Editing a minibinder against a chalcone isomerase family protein

The target was a chalcone isomerase family protein from Gammaproteobacteria.

Target sequence: MALLILTTARAYASPTEQLEPVGSTTLKVMFWTIYDSTLYTNNGEYQGIEPGLALRINYRRNIKRAQLISATRDQWQELDVYDPSFSESWLQELEALLPNIKRGDSITLLIEGDMSATFFHNEKPLGRLRDARFTESFLAIWLAENSAYPKLRNQLLGLN

Starting binder sequence: SIDPEDVKELVEEAREKVEEIKEEAGEDMRAFYFKVMKEIAEGLKKLREFGFIFSPEEVKLQIKIMERFVEKVEEEMKEQ

Here is the predicted structure of the unmutated complex.
Amino acid sequence: MALLILTTARAYASPTEQLEPVGSTTLKVMFWTIYDSTLYTNNGEYQGIEPGLALRINYRRNIKRAQLISATRDQWQELDVYDPSFSESWLQELEALLPNIKRGDSITLLIEGDMSATFFHNEKPLGRLRDARFTESFLAIWLAENSAYPKLRNQLLGLN
Amino acid sequence: SIDPEDVKELVEEAREKVEEIKEEAGEDMRAFYFKVMKEIAEGLKKLREFGFIFSPEEVKLQIKIMERFVEKVEEEMKEQ
Repeated sequence: MALLILTTARAYASPTEQLEPVGSTTLKVMFWTIYDSTLYTNNGEYQGIEPGLALRINYRRNIKRAQLISATRDQWQELDVYDPSFSESWLQELEALLPNIKRGDSITLLIEGDMSATFFHNEKPLGRLRDARFTESFLAIWLAENSAYPKLRNQLLGLN
Repeated sequence: SIDPEDVKELVEEAREKVEEIKEEAGEDMRAFYFKVMKEIAEGLKKLREFGFIFSPEEVKLQIKIMERFVEKVEEEMKEQ
């Protein structure tokens, strides 16, 4: 007896359900695994930071909200994308939006059609930051060509 | 404060990695020590580059766990 699977025109529950994986990486520090990450796009190819791109991070450890905010600021400064006119306002929005992370949690960022970034916690929407410069600055942490972690970047991009 | 379950898993992952290195080195103690020191150096580089993920307390814990496992393995190799 064949199982009939009905497709419905329902809203997608998962931000990556209709997207294709590009590549995956694992952040391991010393002997410890911190998170796994997968990059998604509409067609499974990275062609830049554009609508339909999503980055999913599956955490393997607890991380406090304050650590995520401090880490974001530090990475923006390291990448030379920190802008005192905007960056602290963006960090305040992130702090209001992000949870404390528990081991096993996922955080997903999805780029919307207007280049805003929508964040999801365990597949549930957290909020949306409506500034293309935020989206580009935040994803630069993983995807910038001047990344301090070119092996991790290449794995996310599906490159050899 | 650090979640005790996280500490437990970190210690277990560290133990597994050291055992993997021990198997790769076989009976060659110099190769084993070199592989461990290389792993430590690479790990410290990553802590510098990814330290934004960890509080200072968590960084110190990672280093202490690493030091303790190196000492334990060195003691075990002396007993052989």

However plausible, the structures and binding effects described here were all computed, not measured.

The first mutant carried F52S in the binder's second helix. The starting design could not be placed reliably on the target, so Phe52 had no assignable partners. Predicted binding went up, and this mutant became the current lead. Ser52 lay against the target's Ser70 and hydrogen-bonded to its Asp74, suggesting that a small hydroxyl suited this polar patch.

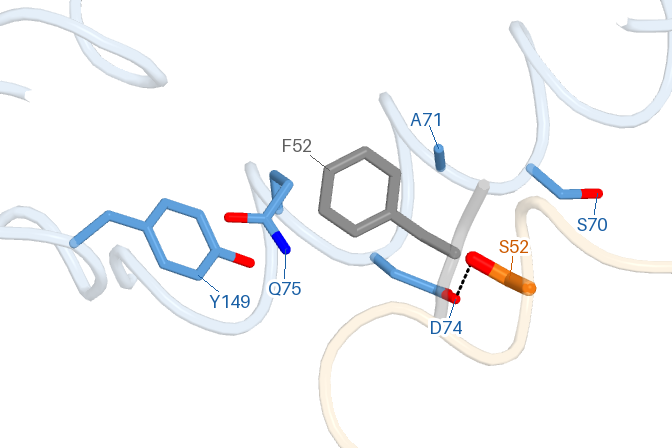
F52S beside the target's Ser70 and Asp74, with the old side chain gray, the new one orange and target residues blue. Each close-up shows one of several predicted models, with close polar atoms joined by dashes; the text follows the consensus of the predictions, so the two can differ.

Next came L47F with F54Y. Leu47, in helix 2, had touched the target's Val29 and Met30, while Phe54, in the following loop, met its Val29, Trp32, Ile34 and Arg61. The pair made the binder less sticky in the prediction. No dependable arrangement emerged; either enlargement might have crowded this largely hydrophobic surface.

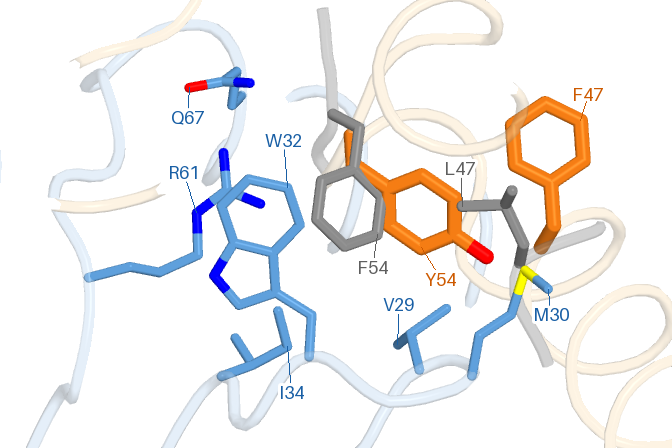
L47F and F54Y with the target's Val29, Met30, Trp32 and Ile34.

I53L altered a helix 2 residue that touched the target's Ile63. For predicted binding, it improved on the current lead and was kept. Leu53 reached the target's Ala71 as well, and the binder's Gln62 gained a hydrogen bond to the target's Phe31 backbone. Moving the side chain's branch outward probably improved the fit.

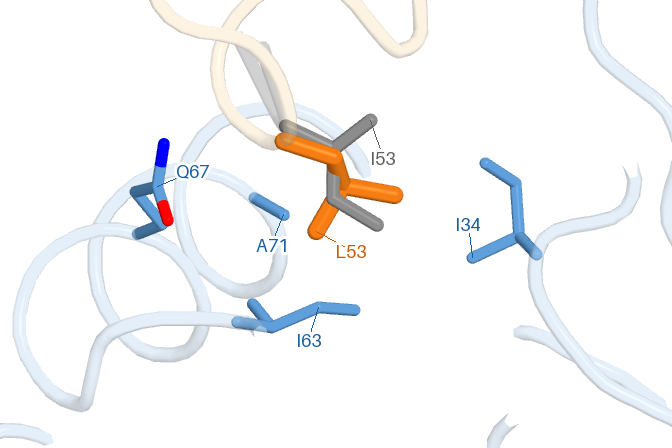
I53L with the target's Ile63 and Ala71.

F50L replaced a helix 2 ring resting against the target's Leu27, Val29, Gln75 and Tyr149. The modelled complex formed about as readily, and the current lead stood. Leucine kept the same partners, apparently supplying enough hydrophobic surface in this setting.

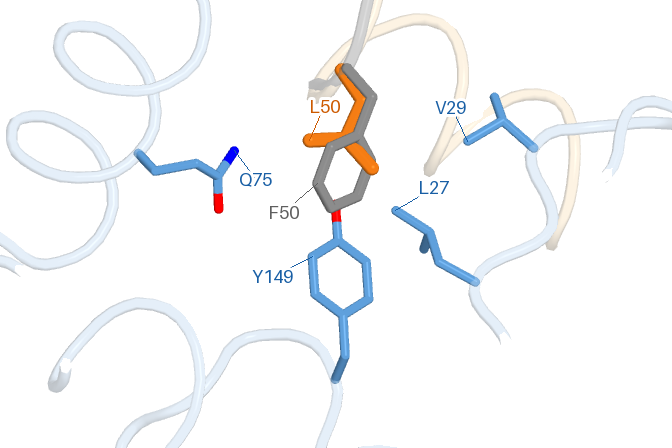
F50L with the target's Leu27, Val29, Gln75 and Tyr149.

F50M changed that ring again, alongside Q62M in helix 3, where Gln62 had touched the target's Met30 and Trp32 and bonded to its Phe31 backbone. The computed effect was roughly neutral, so neither was kept. Met50 retained only the target's Leu27 and Tyr149, and Met62 only its Trp32. Helix 1 traded contacts around that tryptophan, and gains may have offset losses.

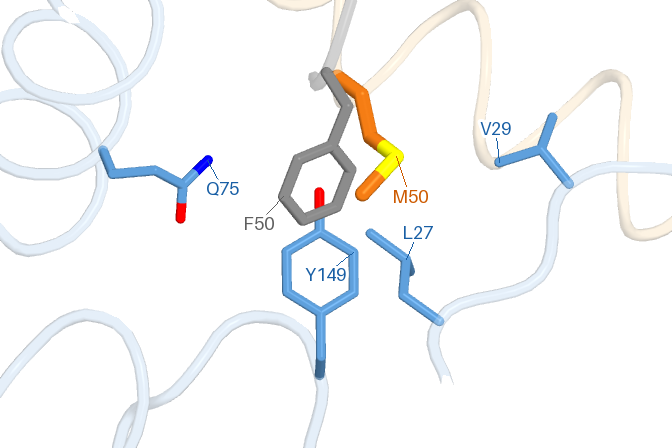
F50M with the target's Leu27, Val29 and Tyr149.

F54Y was then tried alone, at the loop position touching the target's Val29, Trp32, Ile34 and Arg61. Predicted binding fell sharply. Tyr54 kept those neighbors and even hydrogen-bonded to the target's Val29 backbone, so the contacts did not explain the drop. Burying a hydroxyl there may have cost more than the bond repaid.

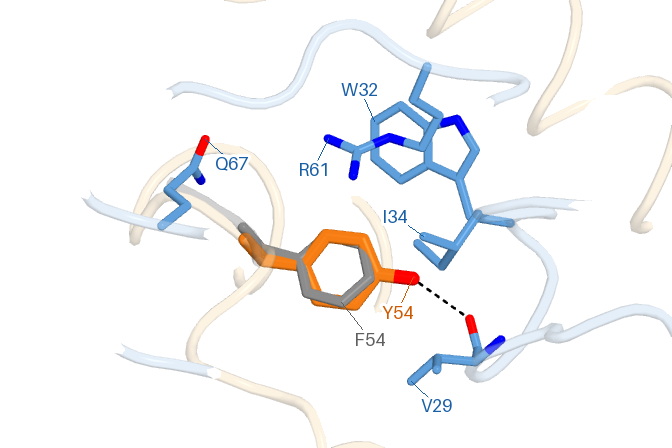
F54Y with the target's Val29, Trp32, Ile34 and Arg61.

E49H changed a helix 2 glutamate that hydrogen-bonded to the target's Tyr149 and, through its backbone, Gln75, while lying near the target's Glu78. The edit rendered the modelled binder stickier and joined the current lead. His49 nestled against all three and added a side-chain bond to Gln75. Relief of repulsion between the glutamates likely helped.

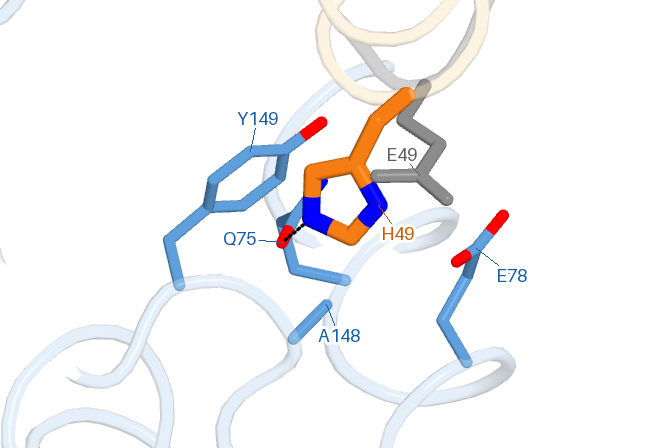
E49H with the target's Gln75, Glu78 and Tyr149.

L53W enlarged the leucine then touching the target's Ala71. In predicted binding, it was a step backward. Trp53 reached much further, including to the target's Ile34, Tyr35, Tyr59 and Leu68, but the binder's His49 no longer rested on the target's Gln75. The large ring may have shifted the helix; extra contacts did not guarantee a better fit.

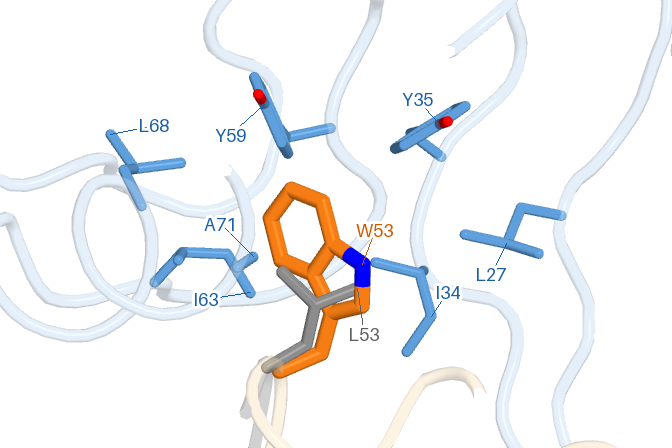
L53W with the target's Ile34, Tyr35, Tyr59, Leu68 and Ala71.

S52T added a methyl group to the serine that touched the target's Ser70 and Ala71 and bonded to its Asp74. The complex was predicted to form less readily. Thr52 kept the Asp74 bond and gained one to the Ala71 backbone, leaving no obvious cause. Space may have been tight, and threonine suits helices relatively poorly.

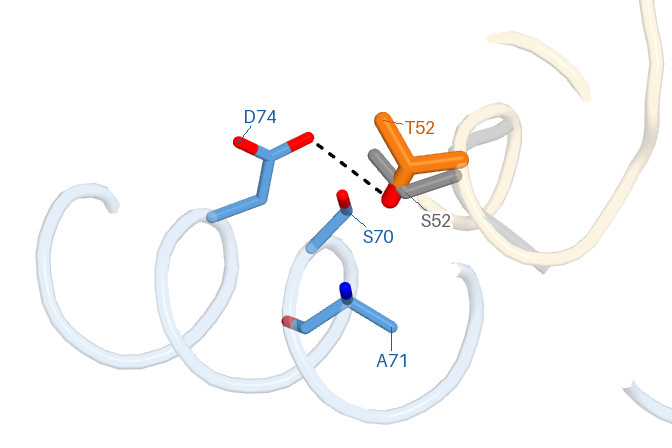
S52T with the target's Ser70, Ala71 and Asp74.

K17D and M66A came together. Lys17, in helix 1, had no stable partner on the target, while Met66, in helix 3, touched its Met30 and Phe31. The predicted effect was favorable, and both were carried forward. Asp17 formed a salt bridge with the target's Lys28, and Ala66 still met its Phe31. Charge pairing was a plausible reason, though neither edit was tested alone.

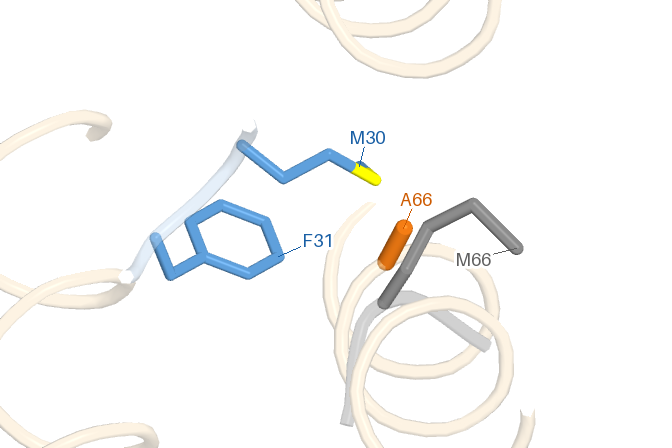
M66A with the target's Met30 and Phe31.

The next mutant combined H49D, F50Y, L53V and F54H. The old residues had covered a strip of the target: His49 at Gln75, Glu78 and Tyr149; Phe50 at Leu27, Val29 and Tyr149; Leu53 at Ile63 and Ala71; and Phe54 at Val29, Trp32 and Ile34. Computed binding dropped steeply, and the binder could no longer be placed reliably. Restored negative charge and weakened hydrophobic contact could both have contributed.

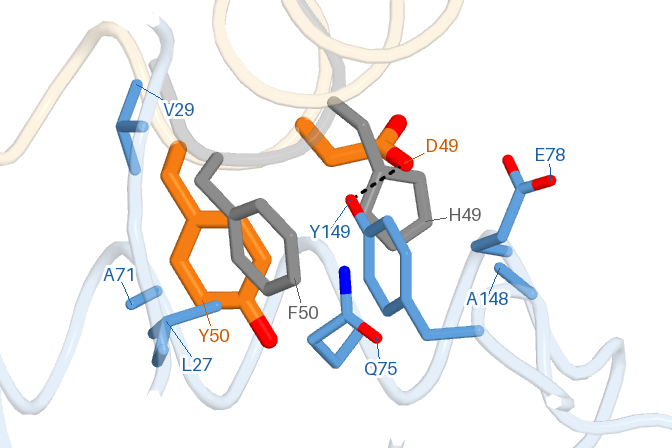
H49D and F50Y with the target's Leu27, Val29, Glu78 and Tyr149.

L10Y, E13R, K45E and E58Q spanned all three helices. Leu10 had touched the target's Phe31 and Trp32, Glu13 had met its Phe31 and salt-bridged its Lys28, Lys45 had grazed its Tyr149, and Glu58 had touched its Trp32. This set left the binder less sticky in the model. Arg13 lost the salt bridge, and helix 3 lost contacts with the target's Phe31, while the other edited positions kept their partners. Charge reversal near Lys28 was one possible cause.

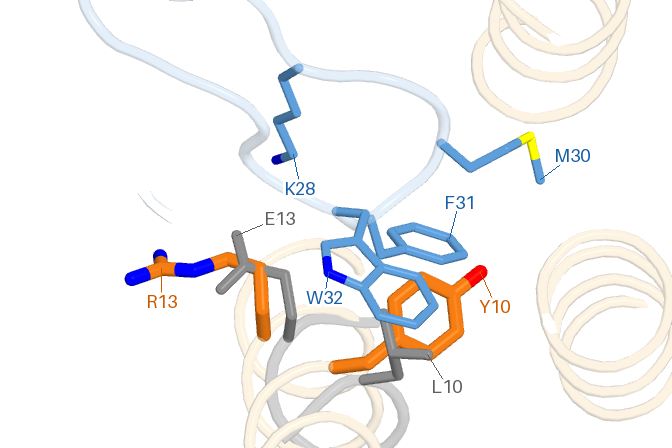
L10Y and E13R with the target's Lys28, Phe31 and Trp32.

F69L changed a helix 3 residue with no lasting target contact. Predicted binding showed neither a clear gain nor a loss, and the edit was not kept. Leu69 touched the target's Phe31, probably too peripherally to matter.

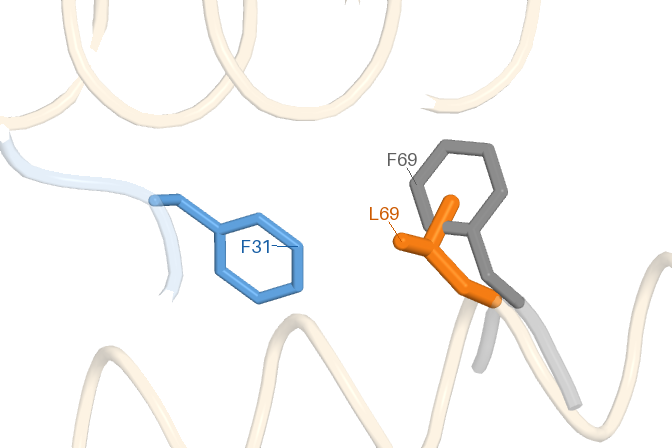
F69L with the target's Phe31.

L10K replaced the helix 1 leucine lying against the target's Phe31 and Trp32. The modelled complex formed far less readily. Lys10 still touched both rings, but the binder's Glu13 and Asp17 lost contacts with the target's Lys28, including Asp17's salt bridge. A positive charge on this hydrophobic patch may have displaced the helix.

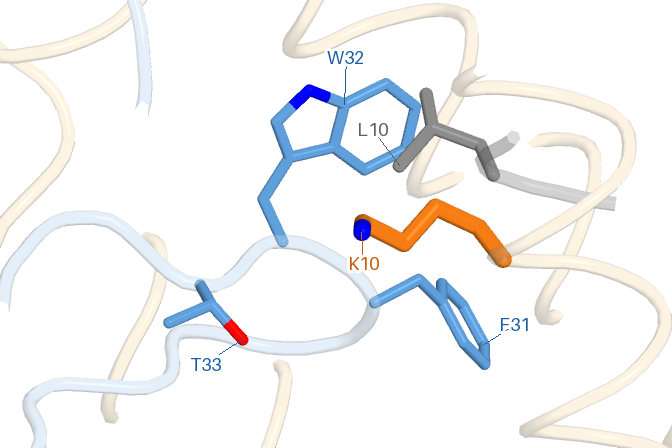
L10K with the target's Phe31 and Trp32.

F50L returned on the updated lead, where Phe50 touched the target's Leu27, Val29 and Tyr149. This time its predicted effect was detrimental. Leu50 kept those partners, but the binder's His49 lost its side-chain hold on the target's Gln75. The ring may have supported that histidine, which was absent when F50L proved neutral.

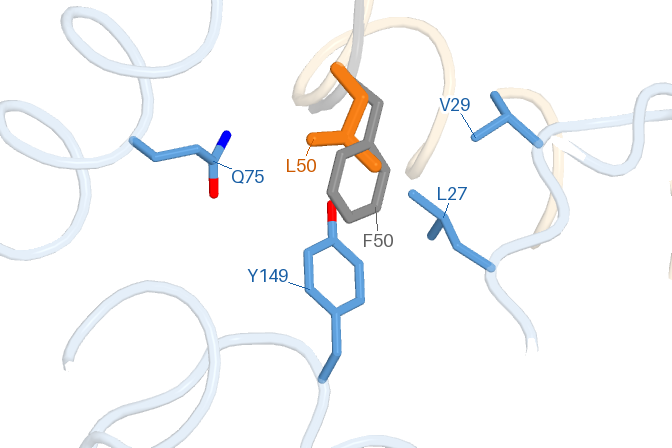
F50L with the target's Leu27, Val29, Gln75 and Tyr149.

S52Y put a ring where serine had met the target's Ser70, Ala71 and Asp74. Predicted binding went down greatly. Tyr52 touched Ala71 and Asp74 without the hydrogen bond, and the binder's His49 lost the target's Gln75 entirely. Like the phenylalanine and threonine results, this suggested room for only a small residue.

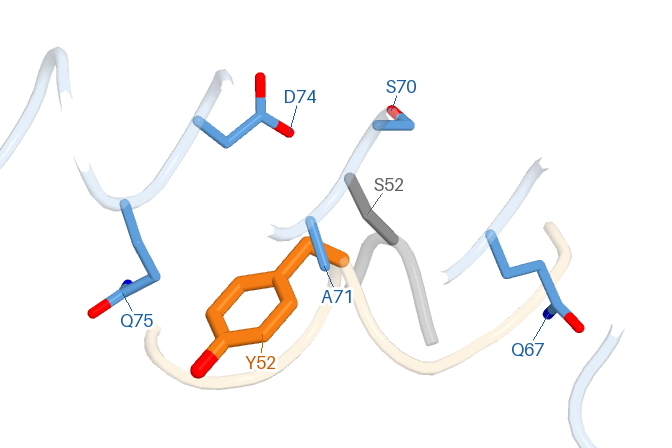
S52Y with the target's Ala71, Asp74 and Gln75.

F54V shrank the loop residue touching the target's Val29, Trp32 and Ile34. It made the binder far less sticky in the prediction. Val54 no longer reached Trp32, and helix 1 rearranged its contacts, with Glu13 losing its salt bridge to the target's Lys28. Taken with F54Y, this implied a site wanting a full ring without a polar tip.

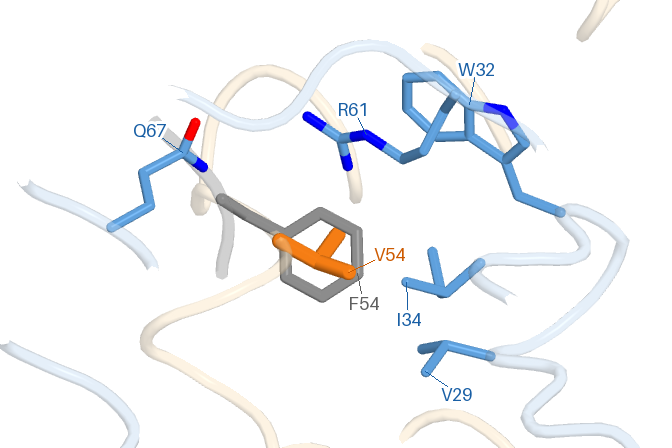
F54V with the target's Val29, Trp32 and Ile34.

K46I replaced a helix 2 lysine that lay along the target's Val29 and Tyr149, bonding to the target's Lys28 backbone and, through its own backbone, to Tyr149. For predicted binding, this was a large step backward. Ile46 kept the nonpolar contacts but neither bond. Lysine's long stem and amino tip had probably both been useful.

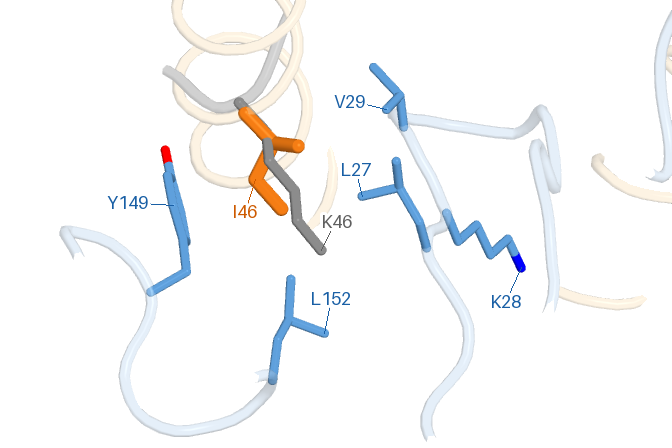
K46I with the target's Lys28, Val29 and Tyr149.

Another mutant combined D6K, V36A, E39R and Q62M. Asp6, in helix 1, had salt-bridged the target's Arg103, while Val36 and Glu39, in helix 2, lacked stable partners. Gln62 had touched the target's Met30 and Trp32 and bonded to its Phe31 and Trp32 backbone. The modelled complex formed more readily, and all four edits were kept. Lys6 had no stable partner, but Ala36 and Arg39 met the target's Phe31, and Arg39 bonded to its Met30 backbone despite lying near its positive Lys28. Met62 covered the target's Val29, Met30 and Trp32. Better enclosure of this hydrophobic stretch may have helped, though no edit could be credited individually.

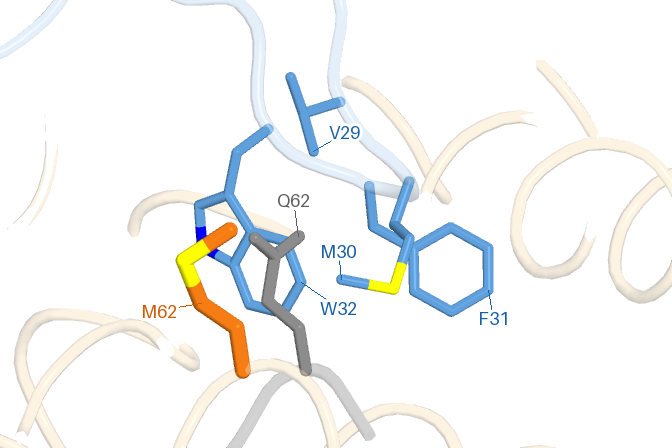
Q62M with the target's Val29, Met30, Phe31 and Trp32.

That mutant was the best overall, carrying D6K, K17D, V36A, E39R, E49H, F52S, I53L, Q62M and M66A. It had a confidently modelled interface and was predicted to bind far better than the starting design.

Final binder sequence: SIDPEKVKELVEEAREDVEEIKEEAGEDMRAFYFKAMKRIAEGLKKLRHFGSLFSPEEVKLMIKIAERFVEKVEEEMKEQ

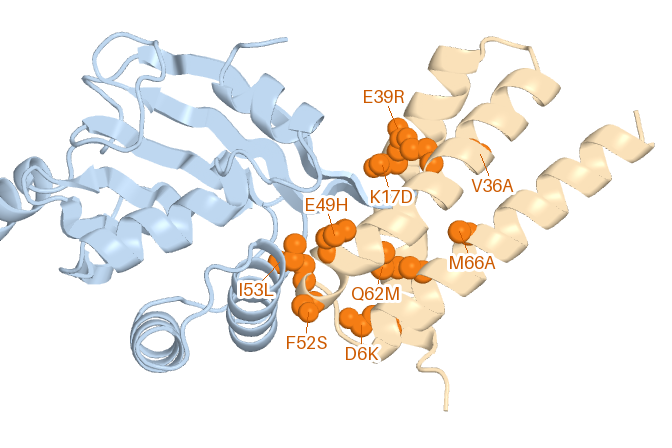
The whole final complex, with the target pale blue, the binder pale orange and side chains that differ from the start as orange spheres.

The predictions favored hydrophobic cover for the target's stretch from Leu27 to Ile34. The binder's Phe54 suited the target's Val29 and Ile34, Phe50 its Leu27 and Tyr149, and Leu10 its Trp32, while several mostly nonpolar residues surrounded its Phe31. Along the target's helix, the predictions preferred a small hydroxyl at binder position 52 facing Asp74, a medium-sized leucine at 53 beside Ala71, and histidine at 49 near Gln75 and Glu78. The binder's Lys46 supplied hydrogen bonds, and acidic helix 1 residues complemented the target's Lys28, Arg60, Arg61 and Arg103.

The predictions disfavored anything tried that was larger than serine at binder position 52, tryptophan at 53, tyrosine or valine at 54, isoleucine at 46, lysine at 10, and leucine at 50 once His49 was present. Acid at 49 and positive charge at 13 also looked unfavorable, although the evidence at 13 came only from a combined mutant.